Redesigning a minibinder against ribosomal silencing factor RsfS

The target is ribosomal silencing factor RsfS from Deferribacterales.

Target sequence: MAEDTLLKDIVQFLDDKKAEHIEIYKIAEKSSLADYLVIATANSNTHANSLADFILHELKGKKIEPQGLDGYRVSKWICIDFGYILLNIMCEDERNYYNLESIWGGCTKIDASQFIEAPQKQN

Starting binder sequence: PSVLDKLSEEEIIIIAAAVMFAASGEVKDPAEYQIRRIAKKNGVDAEEVEKEAEKLLSSKEGVKKIYALFEKYGIKGEQKEYLKKVIQ

Here is the predicted structure of the unmutated complex.
Amino acid sequence: MAEDTLLKDIVQFLDDKKAEHIEIYKIAEKSSLADYLVIATANSNTHANSLADFILHELKGKKIEPQGLDGYRVSKWICIDFGYILLNIMCEDERNYYNLESIWGGCTKIDASQFIEAPQKQN
Amino acid sequence: PSVLDKLSEEEIIIIAAAVMFAASGEVKDPAEYQIRRIAKKNGVDAEEVEKEAEKLLSSKEGVKKIYALFEKYGIKGEQKEYLKKVIQ
């Protein structure tokens, strides 16, 4: 299967900056909202915004801009809309409260580890 | 006929959760974004969608419908427990 470069980049960036519990749902199977829903947990407002900053900066360098962005710099829940990929970065409490991931239980869940390069450990 | 009739069950669940989260939360923007995004994808008015969802969640009959959807999709947590208390 052809690898999705944008999806890979987003997941790698999240992992590089220590986002936790990265889940990827192939929601096109049940919904026209997007092809992929990516959800990741941040440990604080500052961490969530740092993740968003990094992702937005790196992708802008590749001439990729989101078509929607909300909660940035003001919220513990940041939504970054890349069209066919919806990215939600949430602090744990907000993720647990708004936890609707079971809606997508019938969809393919992609293992985030397949997009992450060599272990974080150094020689 | 409600604008909500044009939406999928999954979309209705997401909108209901977003309305409840926005009402109970300190920050509304990303919850409101979910509503606007779903409305745009379905070619319907976002304010109308939000108004109809609020109307649905303001009655025991509407809450029963949302609760049934939460059960059907295996949704758990504080929002579901809130809906259960409203019904009881």

All structures and effects on binding described here are a model's predictions, presumably reasonable but not measured.

1. The first variant carries the binder mutations Q34L and Q79L and is predicted to weaken binding. Q34, in helix 2, originally rests against target W77, and Q79, in helix 5, against target Y97. Neither leucine keeps that contact, and the binder shifts on the target. Added hydrophobicity seems of little use when the new side chains find no close partner, so the starting sequence remains the working design.

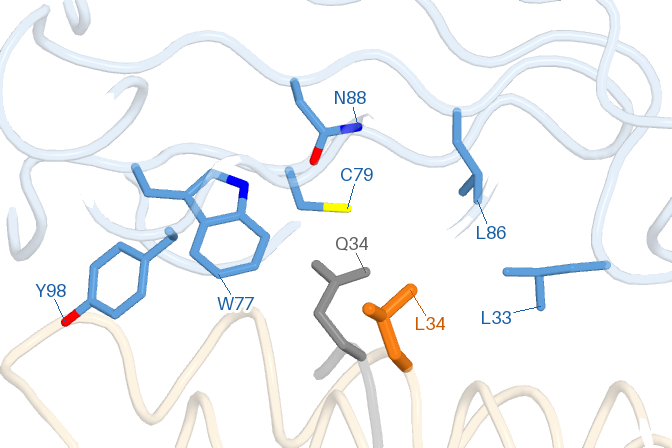
Binder mutation Q34L near target L33, W77 and L86, with the old side chain in gray, the new one in orange and target residues in blue. The close-ups each come from a single predicted structure, whose polar contacts are dashed; some don't hold up in repeat predictions, and the text doesn't count them.

2. Combining E26K, P30Q and I38L is predicted to impair binding severely. In the working design, P30 and I38 of helix 2 meet target W77 and L33, respectively, while loop residue E26 has no stable partner. The model cannot place the variant reliably, so its contacts cannot show which mutation is responsible. The variant is discarded.

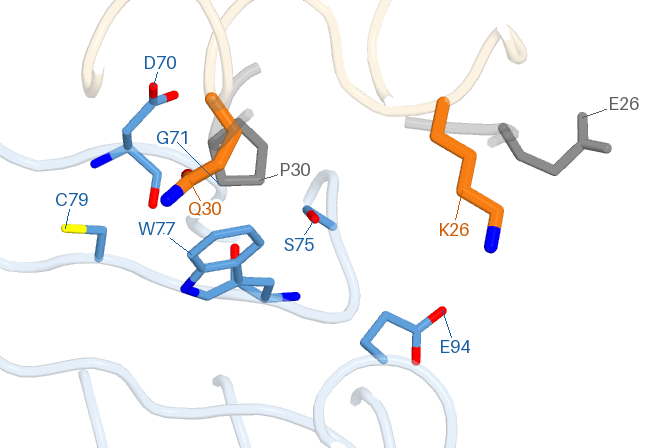
Binder mutations P30Q and E26K, shown with target G71, S75, W77 and E94.

3. With E26K, V27S and V63A, the design is more likely to bind, by the model. Reversing the charge at binder position 26 creates a salt bridge to target E94 and a contact with target Y97. Binder S27 lies against target S75, as the valine did, and position 63 in helix 4 has no lasting target contact. The lysine is the most plausible contributor, though it is not tested alone. All three mutations enter the working design.

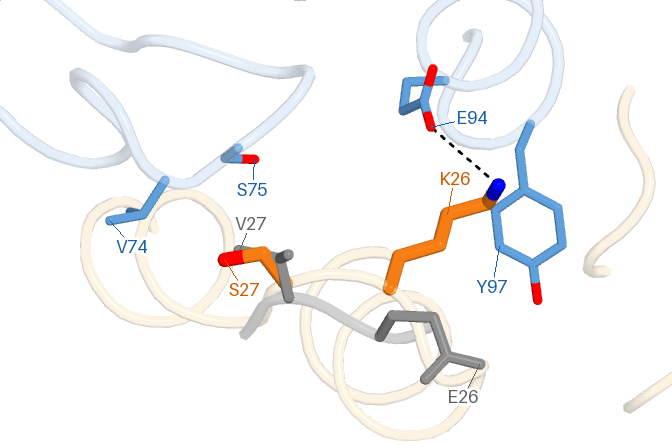
Binder mutations V27S and E26K beside target V74, S75, E94 and Y97.

4. The helix 2 mutations R36L, I38S and K41L are predicted to weaken binding greatly. Leucine at position 36 forfeits the salt bridge to target D70, and the small S38 only grazes target L33. Binder L41 still touches target S32 and L33 but lacks the lysine's hydrogen bond to the S32 backbone. These losses probably add up, and the variant is dropped.

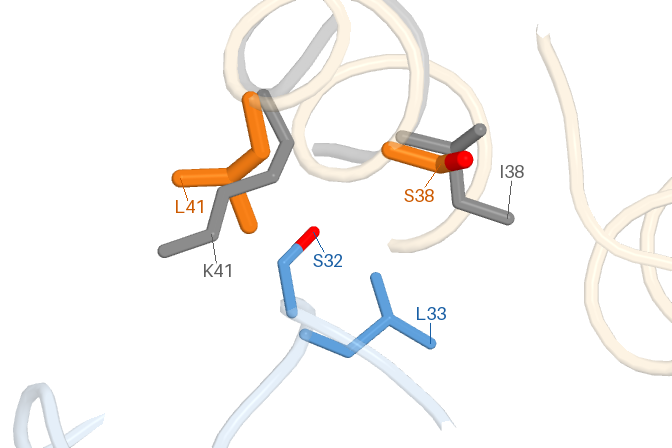
Binder mutations K41L and I38S next to target S32 and L33.

5. A variant with R36S and E78Q is less likely to bind, by the model, and is set aside. The salt bridge to target D70 disappears again, whereas binder Q78, in helix 5, keeps the glutamate's contact with target Y97. The lost charge pair is the visible explanation, but neutralizing position 78 may also have a cost.

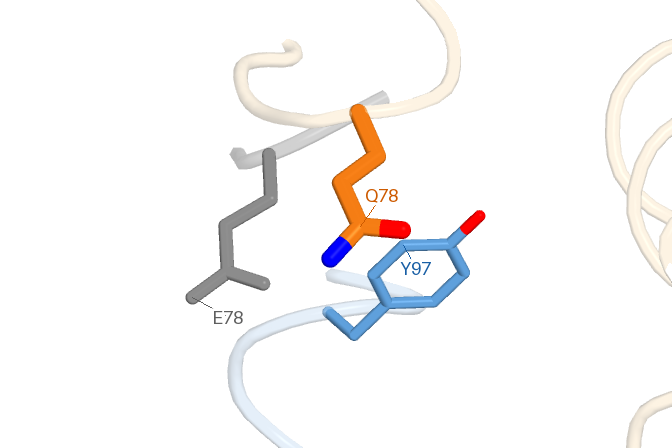
Binder mutation E78Q beside target Y97.

6. Pairing E78Q with Q79N is predicted to impair binding. Binder Q78 still touches target Y97. The shorter N79 preserves a hydrogen bond to that tyrosine's backbone but no longer nestles against the residue. Either the reduced packing or the charge removed by E78Q could be responsible, and neither mutation is kept.

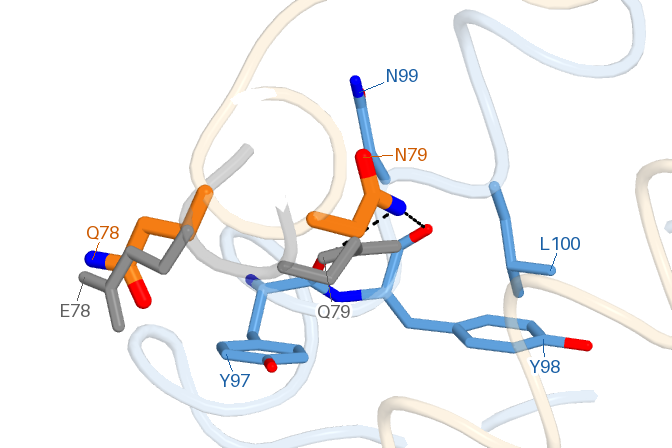
Binder mutations Q79N and E78Q with target Y97, Y98, N99 and L100.

7. In helix 1, E11D and I13L together are predicted to improve binding. Binder E11 leaned against target L33, whereas the shorter aspartate hydrogen-bonds to target S31 and S32, including the S32 backbone. Binder L13 keeps the isoleucine's contact with target I103, and binder S8 gains a hydrogen bond to the backbone of target K30. Aspartate appears to have a suitable reach for this serine-bearing loop, although its effect is not isolated. Both mutations are carried forward.

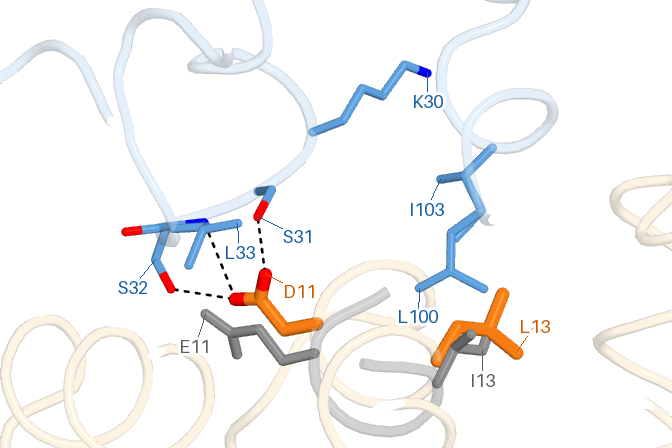
Binder mutations E11D and I13L with target S31, S32, L33 and I103.

8. Introducing P30Q and I38L makes the design far less likely to bind, by the model. Binder Q30 retains the proline's contacts with target G71 and W77 and adds a hydrogen bond to target S75, while binder L38 still meets target L33. However, binder S27, D29 and A31 lose contacts nearby. The rigid proline may shape the start of helix 2 for its neighbors, though I38L could share the blame. Neither is retained.

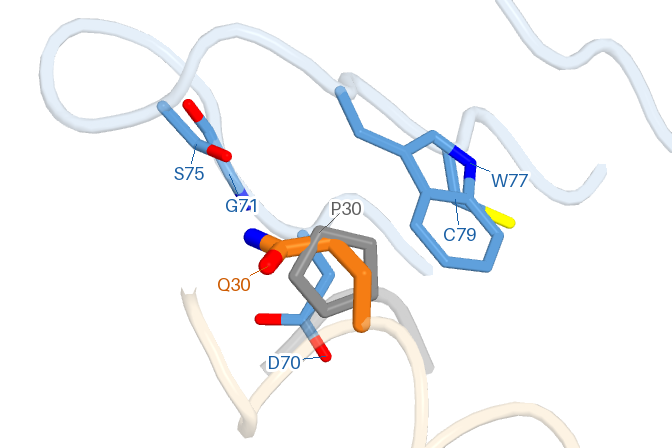
Binder mutation P30Q among target D70, G71, S75 and W77.

9. The mutations I14F, A18F and Y33A are predicted to weaken binding sharply. Binder Y33 lies across target G68, D70, C79 and D81 and hydrogen-bonds to D81, while alanine keeps only the D70 contact. Binder F14 trades the isoleucine's contacts with target L33 and W104 for W77, and binder F18, like the alanine before it, hardly reaches target Y98. Both the missing tyrosine and the added bulk may matter. The working design stands.

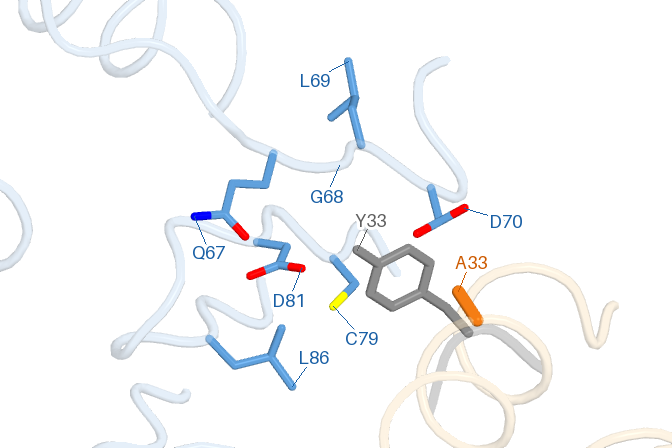
Binder mutation Y33A facing target G68, D70, C79 and D81.

10. Together, S8Y and R37F are predicted to impair binding greatly and are rejected. Binder R37 forms a salt bridge with target D81 and hydrogen bonds to the backbones of target L33 and G83. Phenylalanine covers similar surface but can make none of these polar interactions. Binder Y8 touches target S31 and S32 but gives up the serine's hydrogen bond to target K30, and the binder shifts. Packing apparently cannot replace these directional bonds.

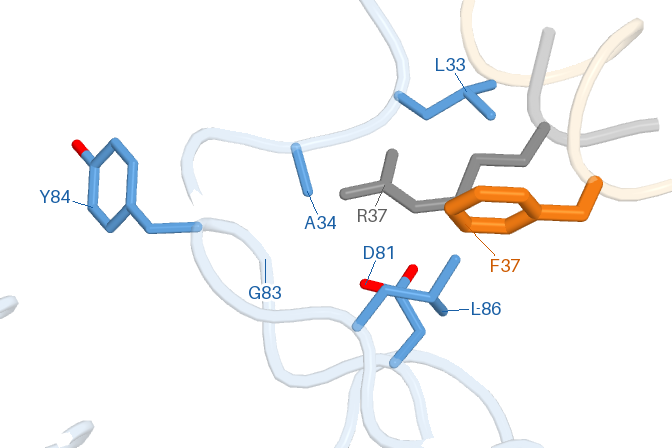
Binder mutation R37F with target L33, D81, G83 and L86.

11. The variant bearing D29Y and A31R is much less likely to bind, by the model. Binder Y29 removes a close approach of like charges with target D70 and settles against target G71, V74 and S75. Arginine at binder position 31, however, loses the alanine's contact with target W77, and the salt bridge from binder K26 to target E94 breaks. The site beside W77 may suit only a small residue, though the mutations are not separated. Both are dropped.

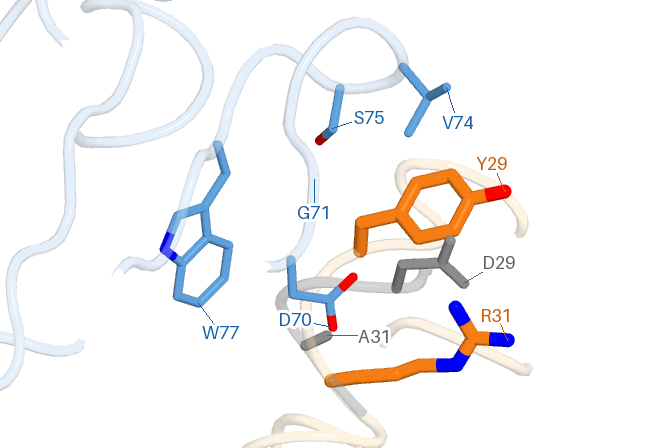
Binder mutations D29Y and A31R near target D70, G71, V74, S75 and W77.

12. Making A17V with P30N is predicted to weaken binding markedly. Binder A17 fits against target Y98 and L100, yet the larger valine only brushes Y98, and binder I14 loses contact with target L33 and L100. Binder N30 gains a hydrogen bond to the backbone of target W77 but leaves target G71. Valine may unseat helix 1, or the proline's rigidity may again be missed. The working design is unchanged.

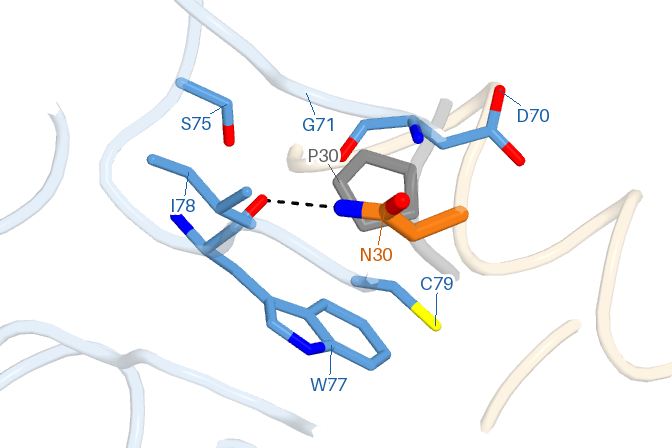
Binder mutation P30N with target D70, G71, S75 and W77.

13. With D11T and I38W, the model finds binding far less likely. Binder T11 keeps a hydrogen bond to target S31 but loses those to target S32. Binder W38 reaches only target L33, as the isoleucine did, while binder A17 and F21 lose contacts along helix 1. A thinner hydrogen-bond network and crowding by tryptophan are both plausible causes, and neither mutation is adopted.

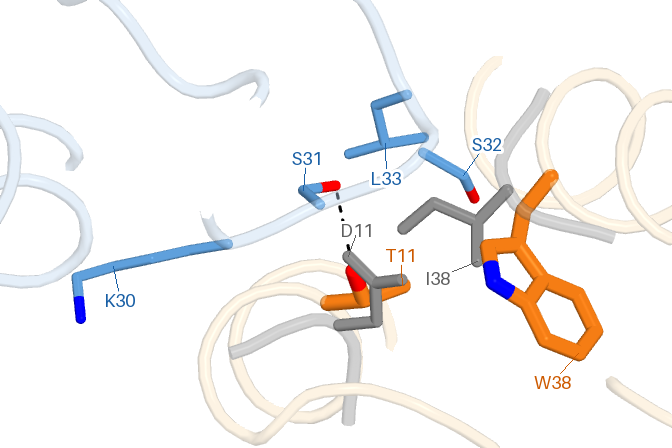
Binder mutations D11T and I38W beside target K30, S31, S32 and L33.

14. The pair L13A and Y33R leaves predicted binding about the same. Binder R33 replaces the tyrosine's hydrogen bond with salt bridges to target D70 and D81 and still touches target C79, whereas A13 loses most of the leucine's contact with target I103. A gain may offset a loss, or both mutations may be nearly neutral. The working design keeps L13 and Y33.

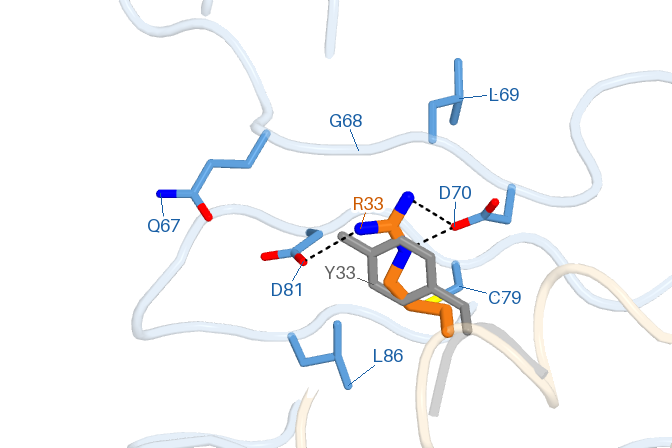
Binder mutation Y33R facing target G68, D70, C79 and D81.

15. Combining L13A, F21I and P30E is predicted to impair binding severely. The original residues touch target I103, Y98 and W77, among others, but the model finds no dependable placement for the variant, which is discarded. Every variant lacking P30 has fared much worse, which casts suspicion on P30E, especially as it would put an acid near target D70.

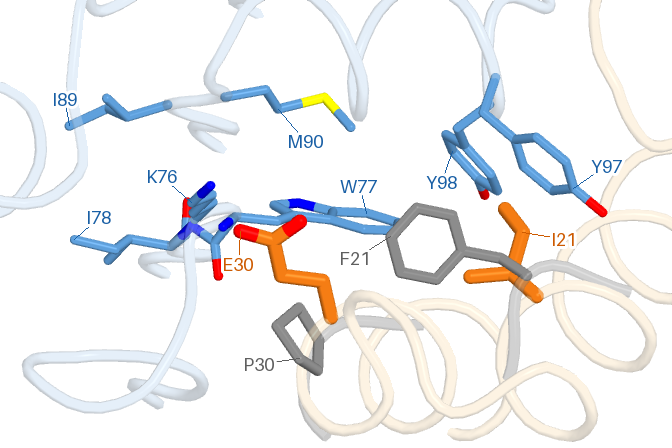
Binder mutations F21I and P30E, overlaid on the working design's pose, with target W77, Y97 and Y98.

16. The helix 1 mutations F21I and S24E are predicted to strengthen binding. Binder I21 keeps the phenylalanine's contacts with target W77 and Y98 while giving up target E94 and Y97. The longer E24 adds a hydrogen bond to target Y97, which serine only touched, and binder S27 gains hydrogen bonds to target S75 and Y98. A smaller residue at position 21 may let these polar groups approach more closely. Both mutations join the working design.

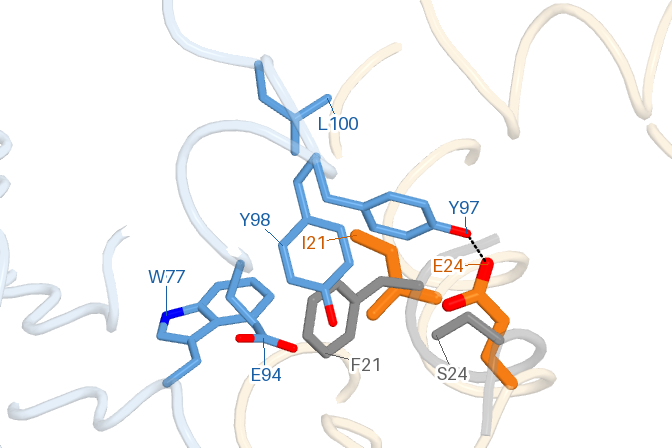
Binder mutations F21I and S24E with target W77, E94, Y97 and Y98.

The best design overall carries E11D, I13L, F21I, S24E, E26K, V27S and V63A. By the model, it is far more likely to bind than the starting binder, and its interface is predicted with confidence.

Final binder sequence: PSVLDKLSEEDILIIAAAVMIAAEGKSKDPAEYQIRRIAKKNGVDAEEVEKEAEKLLSSKEGAKKIYALFEKYGIKGEQKEYLKKVIQ

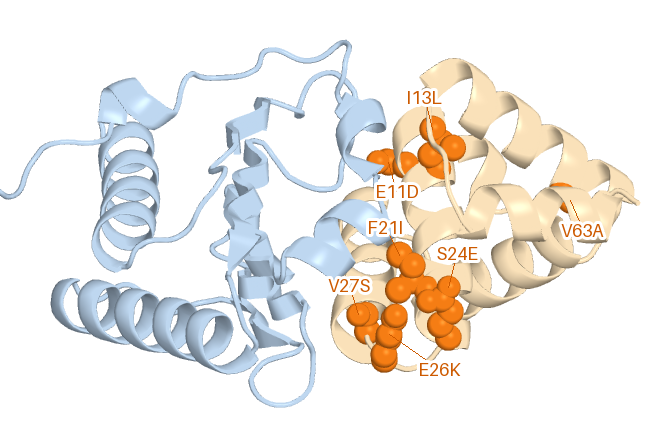
The whole final complex, with the target in pale blue, the binder in pale orange and side chains that differ from the start as orange spheres.

Against RsfS, the predictions favor modestly sized nonpolar side chains flanked by hydrogen-bonding groups. On binder helix 1, L13, I14, A17 and I21 cover the target's L33, W77, Y98, L100, I103 and W104. At one end, binder S8 and D11 bond to the target loop from K30 to S32. At the other, binder E24 and S27 bond to target Y97, Y98 and S75. Binder K26 finishes with a backbone hydrogen bond to target S75, so its earlier salt bridge may be dispensable.

On binder helix 2, the predictions favor proline at 30, alanine at 31 and glutamine at 34 against target W77, and isoleucine at 38 against target L33. The target's acidic D70 and D81 are best met by hydrogen-bond donors or positive charges: arginine at binder position 37, and tyrosine or possibly arginine at 33. Binder R36 also seems worth keeping, although its salt bridge is absent from the final model.

Because the mutations come in groups, these individual preferences remain inferences. Taken together, the predictions argue against replacing binder P30, adding bulk at positions 14, 17, 31 or 38, and trading salt bridges or hydrogen bonds for nonpolar contact alone.